Interviewer: The target is a serine hydrolase family protein from unclassified Candidatus Naiadarchaeales, with this sequence: MNFLILHGYGGYPNENWFPWIKKELEKLGHTVEVPQLPESEKPDLGKWMDEVAKYDEIFGGDLIIIGHSMGVTLGLRKLETIENPIKAFISVAGFAEKLDSRYDKVVKTFMETQFDWEKIKQNCKSFYVYQSDNDSYVPVQAGEKLSKNLGAEFILVKNAGHFNSFAGYNKFESLLEKIKTIL

The starting binder is this nanobody: QVQLVESGGGLVQAGGSLRLSCAASGRTSDIDTMGWFRQAPGKEREIVGAILWSDGQTYYADSVRGRVTISRDYAQNTVYLQMNSLKPEDTAVYYCAANEHPFGYNPGKARGYGYWGQGTQVTVSS

The two are predicted to dock like this:
Amino acid sequence: MNFLILHGYGGYPNENWFPWIKKELEKLGHTVEVPQLPESEKPDLGKWMDEVAKYDEIFGGDLIIIGHSMGVTLGLRKLETIENPIKAFISVAGFAEKLDSRYDKVVKTFMETQFDWEKIKQNCKSFYVYQSDNDSYVPVQAGEKLSKNLGAEFILVKNAGHFNSFAGYNKFESLLEKIKTIL
Amino acid sequence: QVQLVESGGGLVQAGGSLRLSCAASGRTSDIDTMGWFRQAPGKEREIVGAILWSDGQTYYADSVRGRVTISRDYAQNTVYLQMNSLKPEDTAVYYCAANEHPFGYNPGKARGYGYWGQGTQVTVSS
Repeated sequence: MNFLILHGYGGYPNENWFPWIKKELEKLGHTVEVPQLPESEKPDLGKWMDEVAKYDEIFGGDLIIIGHSMGVTLGLRKLETIENPIKAFISVAGFAEKLDSRYDKVVKTFMETQFDWEKIKQNCKSFYVYQSDNDSYVPVQAGEKLSKNLGAEFILVKNAGHFNSFAGYNKFESLLEKIKTIL
Repeated sequence: QVQLVESGGGLVQAGGSLRLSCAASGRTSDIDTMGWFRQAPGKEREIVGAILWSDGQTYYADSVRGRVTISRDYAQNTVYLQMNSLKPEDTAVYYCAANEHPFGYNPGKARGYGYWGQGTQVTVSS
């Protein structure tokens, strides 16, 4: 299997649980890509989509995308554009709407058009949404709405914060176990 | 710009308690996270703990877990560090720090904090 892990605003490849899950999946014989999205503290949809386009050759039935936070939003925009449906899309602390916070200006270019949920669902076989009950940035309702729009399996995790190092997420063992059930 | 001023340091006997304050001024609406660090003589500066400005969620270093509490007064733009059961090895200069960018940030790394106070000395006598 191929995996593409997409970080969020201000993120980088070696943050949070990304390097840990990459190593675990590689031990199982999978190929894992964790790109550095350009100017991650000043996100721009066009520039981020250009970076993801470098991976177009792996898009197909052998790809699983895992997004964290705004990386989920990027993944959804990519799914609007592909021709070969992927195997699965996993959202960790993701959202597809402005959240009425000071960060709304940061996500502006990603939210200028409504998401084409029918196109997104045509381009991916299964969807999974991980949401925390106490995320300081992403209200649980935003995860529930995202899950409903995707027809996803909704997985509520108690006290997971933003699924980042601040919340103790340098590893994410239950995600690894979930991925094994998908394969 | 954010300016940070620590206060409340001093001399305290082992087993005692002390409360440090850090008043923030300037563009305080841009703060995402505030942290407390300390530096003992001859040692590297180390994290004590951190707090998310928006909702008060906290992170504590293992070396102090259970003995310290970080809290905030949002209206006064002030963060507090309550230290209990103090030991001589807690003797250090304590620094308040802040950053504006939460995502991807490791709260234990000083490099991630863009604003620092001048520090306040805490001395714990045996």

Where do they meet?

Designer: The site is rich in aromatic residues, including the target's Tyr9, Tyr103, Tyr137 and Phe166. The target also offers nonpolar Phe95, Leu99, Val106 and Val107, polar Ser136, Asn164 and Ser165, and charged Glu41 and Arg102. Numbering is sequential along each chain, without any antibody scheme. All structures and binding effects here are computed, and none is measured.

Interviewer: What does Ala50→Lys do in the binder's CDR2?

Designer: It ranks far worse than the starting design, our baseline. Alanine just grazes target Phe166, and with lysine no reliable binding pose emerges. A long, charged side chain probably fits poorly beside that ring.

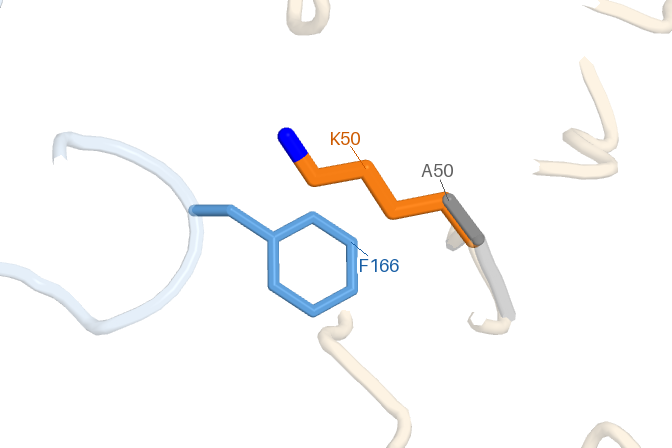
Ala50→Lys near target Phe166, with the old side chain gray, the new one orange and the target blue. These views use one predicted model apiece and draw its polar contacts as dashes; the text follows the consensus of the predictions, so the two can differ.

Interviewer: And Ala50→Trp + Thr58→Leu, in the same loop?

Designer: Predicted affinity is far lower. Both original residues lie at the edge of target Phe166, and the variant cannot be placed with confidence. Tryptophan, like lysine, may be too large for position 50, though the leucine could also be responsible.

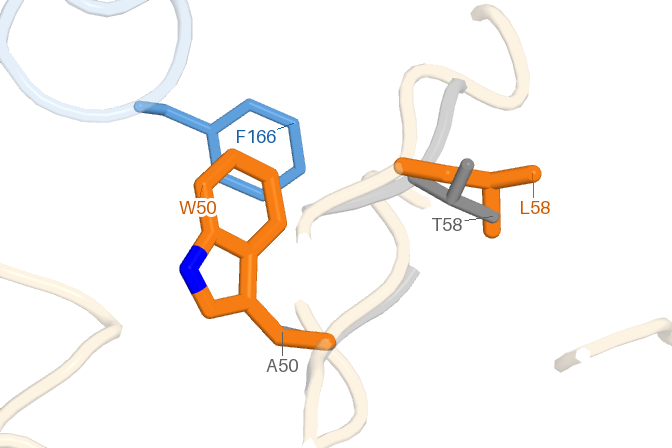
Ala50→Trp + Thr58→Leu laid onto the baseline pose, beside target Phe166.

Interviewer: What about Ser29→Met in CDR1?

Designer: It ranks about the same, so serine stays. Either residue only brushes target Arg102, and the longer side chain appears to find nothing useful to rest against.

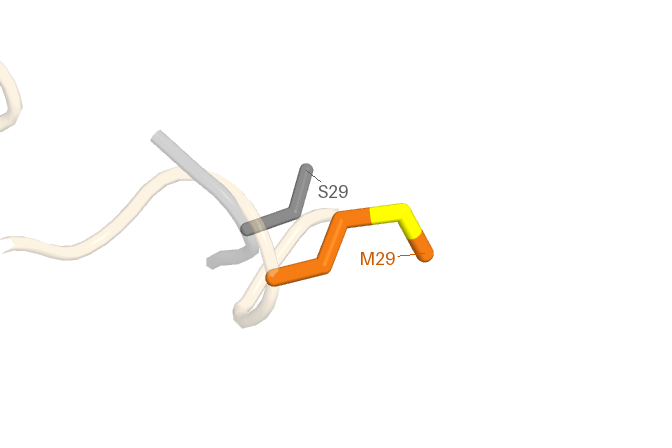
Ser29→Met, with no target residue close enough to be drawn.

Interviewer: How does Asp32→Asn + Leu52→Asn fare, across CDR1 and CDR2?

Designer: This variant is predicted to bind far more weakly. In the baseline, Asp32 hydrogen-bonds to target Tyr103 and Tyr137, while Leu52 rests against target Phe166. The asparagines remove a charged acceptor and a nonpolar surface together, and the pose becomes uncertain. Either loss could matter.

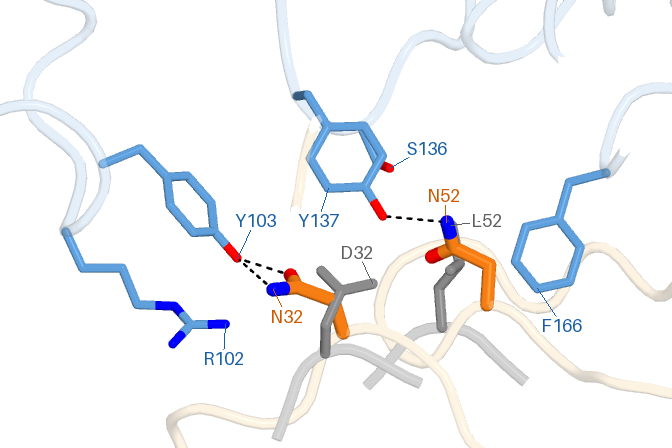
Asp32→Asn + Leu52→Asn among target Arg102, Tyr103, Ser136, Tyr137 and Phe166.

Interviewer: And Asp32→Tyr alone?

Designer: It ranks far worse, with no dependable pose. A compact carboxylate suits the hydroxyls of target Tyr103 and Tyr137, and a bulky neutral ring probably cannot reproduce that arrangement.

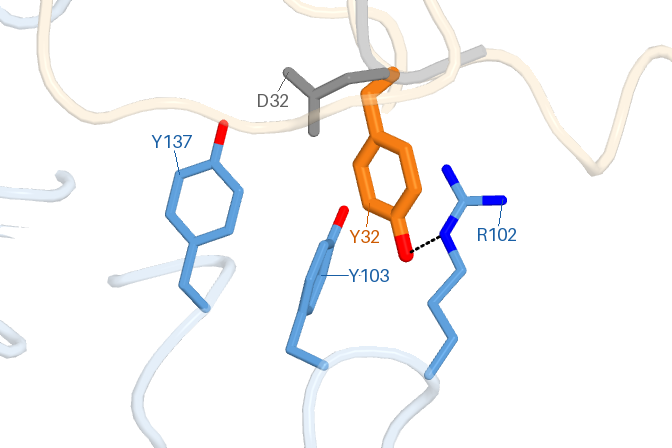
Asp32→Tyr beside target Arg102, Tyr103 and Tyr137.

Interviewer: What happens with Ser54→Glu in CDR2?

Designer: Predicted affinity is lower. Serine lightly touches target Ser136, whereas glutamate finds no lasting partner. So small a lost contact does not clearly explain the result.

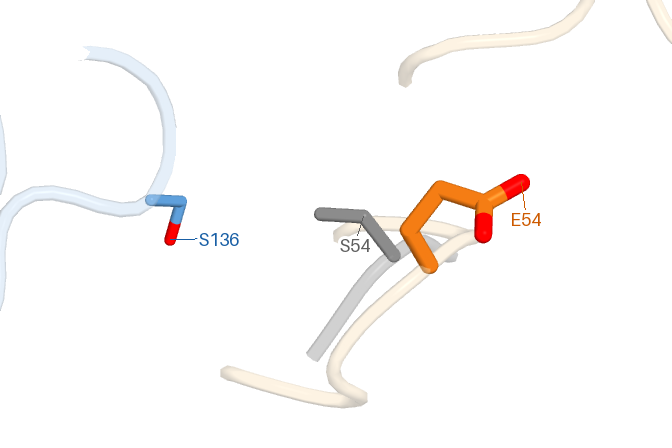
Ser54→Glu near target Ser136.

Interviewer: In CDR3, what does Pro107→Gln do?

Designer: It ranks better and becomes the baseline. Proline sits against target Ser165 and Phe166. Glutamine keeps the Phe166 contact and hydrogen-bonds to target Tyr137 and Asn164, a natural role for an amide that can both donate and accept.

The loop also seems to resettle. Binder Phe103 gains packing against target Phe95, Leu99 and Val107 while leaving target His162, and binder Pro102 comes off target Tyr137. Both the new bonds and the nonpolar packing may contribute.

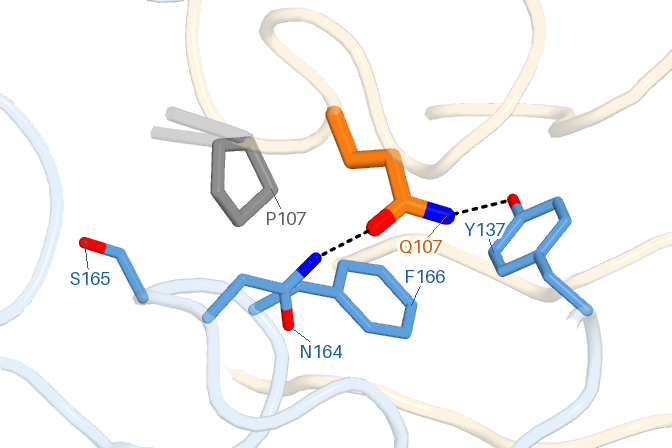
Pro107→Gln with target Tyr137, Asn164, Ser165 and Phe166.

Interviewer: From there, what about Gln57→Glu + Tyr105→Phe, in CDR2 and CDR3?

Designer: Binding is predicted to be far weaker. Gln57 hydrogen-bonds to target Ser136 and the backbone of target Asn134. Tyr105 lies against target Tyr9, Gly10 and Glu41, and hydrogen-bonds to that glutamate. The variant has no trustworthy pose. Each change removes a side-chain donor, a plausible cost, but their effects cannot be separated.

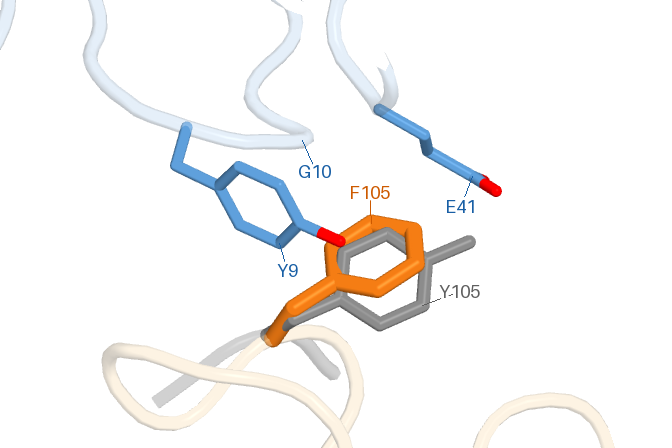
Tyr105→Phe beside target Tyr9, Gly10 and Glu41.

Interviewer: How about Glu100→Val + His101→Arg in CDR3?

Designer: The pair ranks worse. Position 100 skims target Arg102 before and after. His101 hydrogen-bonds to target Tyr9, and arginine trades that for a salt bridge with target Glu41. A new charge pair does not guarantee a gain, perhaps because both partners must shed water to form it.

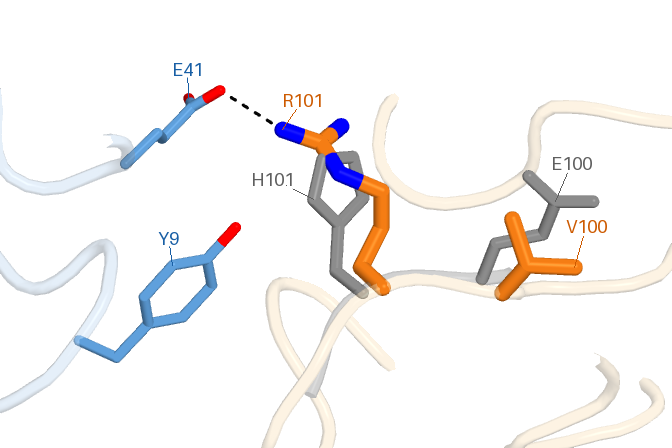
Glu100→Val + His101→Arg with target Tyr9 and Glu41.

Interviewer: And Glu100→Val + Gly108→Leu, also in CDR3?

Designer: This variant is predicted to bind far more tightly, and both changes join Gln107 in the baseline. Gly108 has no stable contact, whereas leucine settles against target Ser165 and Phe166. Val100 only grazes target Arg102 and Tyr103. Meanwhile, binder Ala50 loses packing with target Phe166, and binder Phe103 with target Tyr103.

Covering an aromatic ring with leucine is an appealing explanation, but neither change appears alone, so the credit belongs to the pair.

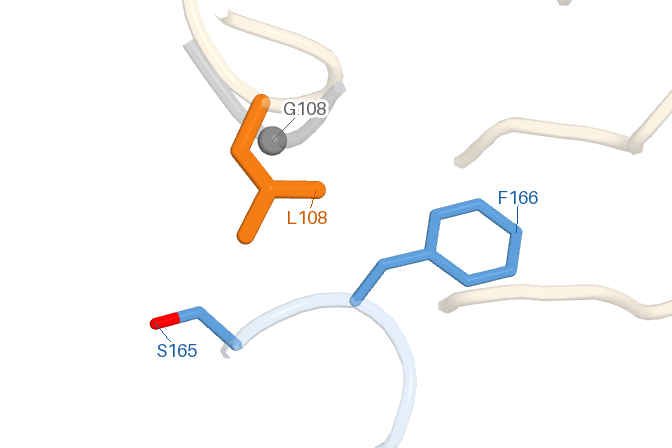
Gly108→Leu beside target Ser165 and Phe166.

Interviewer: Back in CDR1, what does Asp30→Tyr do?

Designer: Predicted affinity is essentially unchanged, and aspartate stays. A backbone hydrogen bond to target Arg102 fades to a glancing contact, while binder Phe103 regains packing with target Tyr103. These shifts may offset each other.

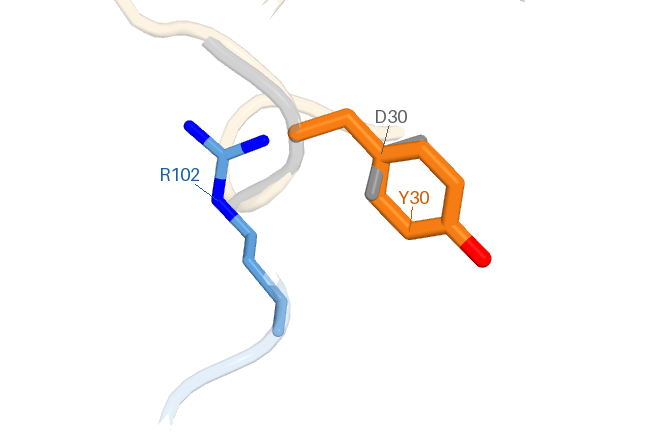
Asp30→Tyr near target Arg102.

Interviewer: What comes of Gly104→Asp + Leu108→Tyr in CDR3?

Designer: It ranks far worse. The backbone of Gly104 hydrogen-bonds to target Tyr137, but aspartate holds no steady contact. Tyr108 touches and hydrogen-bonds to target Ser165, yet gives up leucine's contact with target Phe166.

Other links go too: binder Ile31 with target Arg102, binder Tyr105 with target Tyr9, and binder Gln107 with target Asn164. That suggests a wider disturbance, which either change could cause.

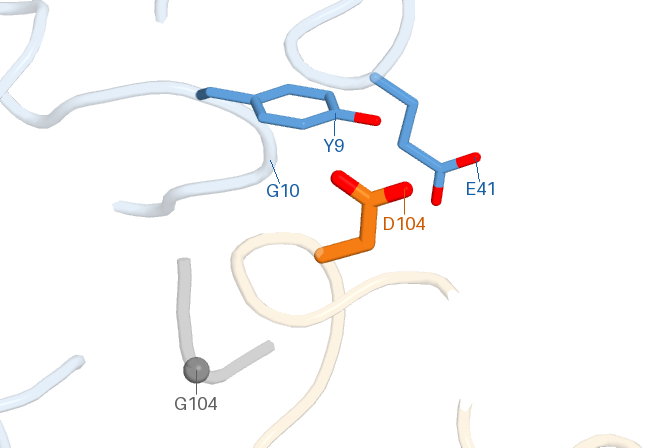
Gly104→Asp near target Tyr9, Gly10 and Glu41, with the baseline binder laid onto the new pose.

Interviewer: And Leu52→Tyr + Pro102→Glu, in CDR2 and CDR3?

Designer: Predicted affinity is much lower. Tyr52 keeps the contact with target Phe166, reaches target Ser136 and Tyr137, and hydrogen-bonds to target Asn164. However, Pro102 nestles against target Tyr9, Tyr103 and Val106, and glutamate retains none of that.

Binder His101 picks up contacts with target Tyr9 and Tyr103, while binder Phe103 loses target Tyr9, Phe95 and Leu99. The lost CDR3 packing plausibly outweighs the additions, though neither change is isolated.

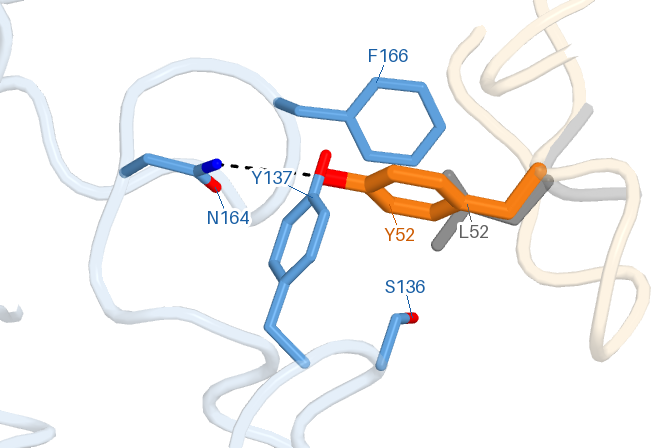
Leu52→Tyr among target Ser136, Tyr137, Asn164 and Phe166.

Interviewer: What does Gly104→Val do by itself?

Designer: It is predicted to bind more weakly. Valine meets target Glu41 but loses the backbone bond to target Tyr137. Next door, binder Phe103 gains target Tyr103 and leaves target Phe95, Leu99 and Val106. Glycine may permit a close fit or backbone shape that a branched residue cannot.

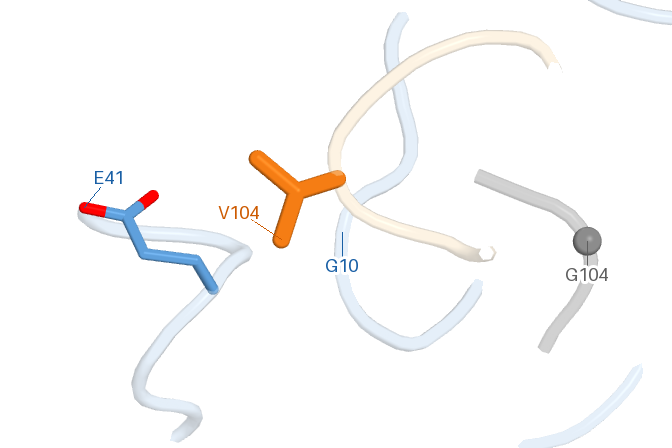
Gly104→Val near target Gly10 and Glu41, with the baseline binder laid onto the new pose.

Interviewer: How does Gln107→Arg compare?

Designer: It ranks worse. Arginine preserves the hydrogen bond to target Tyr137 and the packing with target Phe166, but drops the bond to target Asn164. Binder Phe103 again exchanges target Phe95, Leu99 and Val106 for target Tyr103. The shorter, neutral amide seems the closer match.

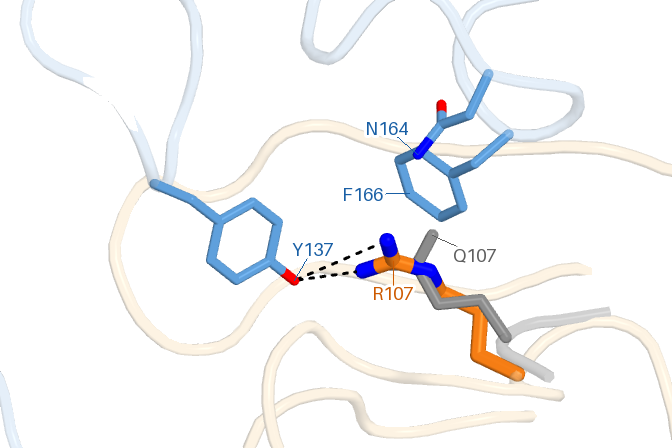
Gln107→Arg with target Tyr137, Asn164 and Phe166.

Interviewer: What about Ser54→Asn + Gly104→Phe, in CDR2 and CDR3?

Designer: Predicted affinity is lower. Asn54 loses serine's faint contact with target Ser136. Phe104 leans on target Tyr137 in place of glycine's backbone bond, and binder Phe103 parts from target Phe95, Leu99 and Val106. The resemblance to Gly104→Val points toward position 104, although position 54 may contribute.

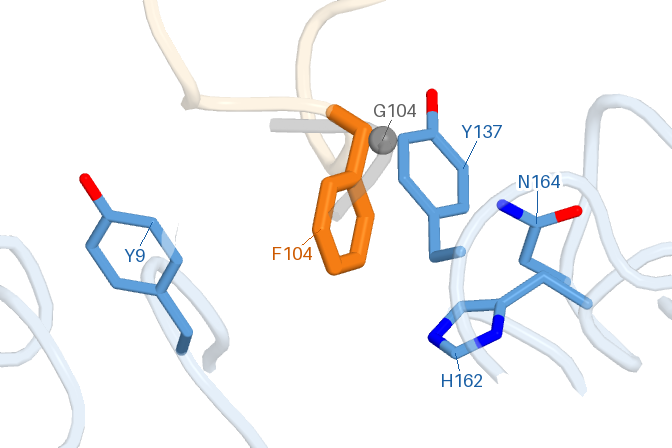
Gly104→Phe among target Tyr9, Tyr137, His162 and Asn164.

Interviewer: And Ile31→Glu + Gln107→Tyr, in CDR1 and CDR3?

Designer: That variant ranks far worse. In the baseline, Ile31 makes a backbone hydrogen bond with target Arg102, and Gln107 links target Tyr137 and Asn164. With both replaced, no convincing pose remains. Tyrosine may be too bulky for glutamine's place, or glutamate may unsettle CDR1.

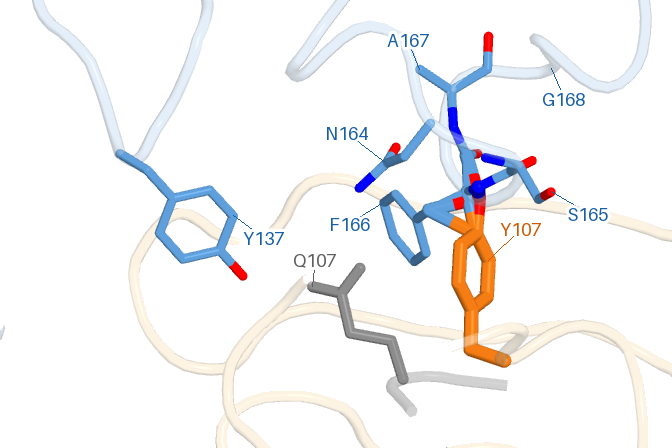
Gln107→Tyr near target Tyr137, Asn164, Ser165 and Phe166.

Interviewer: Which design is best overall?

Designer: The one carrying Glu100→Val + Pro107→Gln + Gly108→Leu. It ranks far better than the start and has a confidently predicted interface. Its sequence is: QVQLVESGGGLVQAGGSLRLSCAASGRTSDIDTMGWFRQAPGKEREIVGAILWSDGQTYYADSVRGRVTISRDYAQNTVYLQMNSLKPEDTAVYYCAANVHPFGYNQLKARGYGYWGQGTQVTVSS

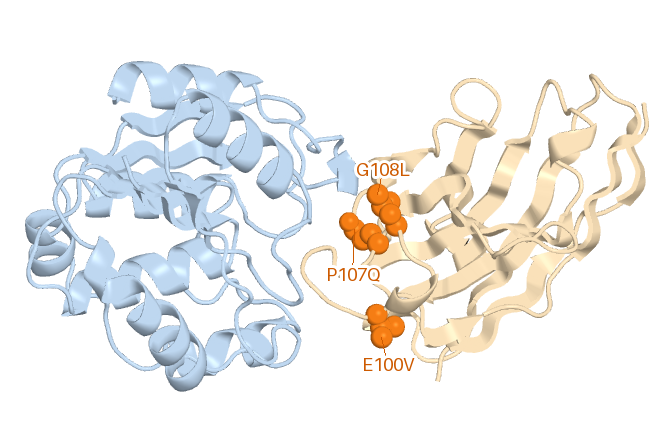
The final complex, with the target pale blue, the binder pale orange and the side chains that differ from the start as orange spheres.

Interviewer: So what does this target want from a binder?

Designer: The predictions favor a CDR3 that combines nonpolar packing with well-placed hydrogen bonds. Binder Pro102 rests against target Tyr9, Tyr103 and Val106, and the ring of binder Phe103 reaches the nonpolar patch around target Phe95 and Leu99. Glycine is preferred at binder position 104, where its backbone bonds to target Tyr137, and binder Tyr105 supplies both a ring and a bond to target Glu41. Binder position 107 favors glutamine, bridging target Tyr137 and Asn164. Leucine at 108, against target Phe166, is favored together with valine at 100.

In the other loops, the predictions support keeping binder Asp32 as a compact acceptor for target Tyr103 and Tyr137, and alanine at 50. Binder residues 29 to 31 hold target Arg102 through backbone bonds, binder Asp55 and Gln57 bond to target Ser136, and binder Leu52 and Tyr59 add packing around target Phe166.

They disfavor large side chains at binder positions 32 and 50, replacing Gly104, and exchanging Gln107 for something bigger. They also warn against accepting a new salt bridge or hydrogen bond at the cost of established contacts, since several lower-ranked variants gain an interaction while losing the packing of binder Phe103.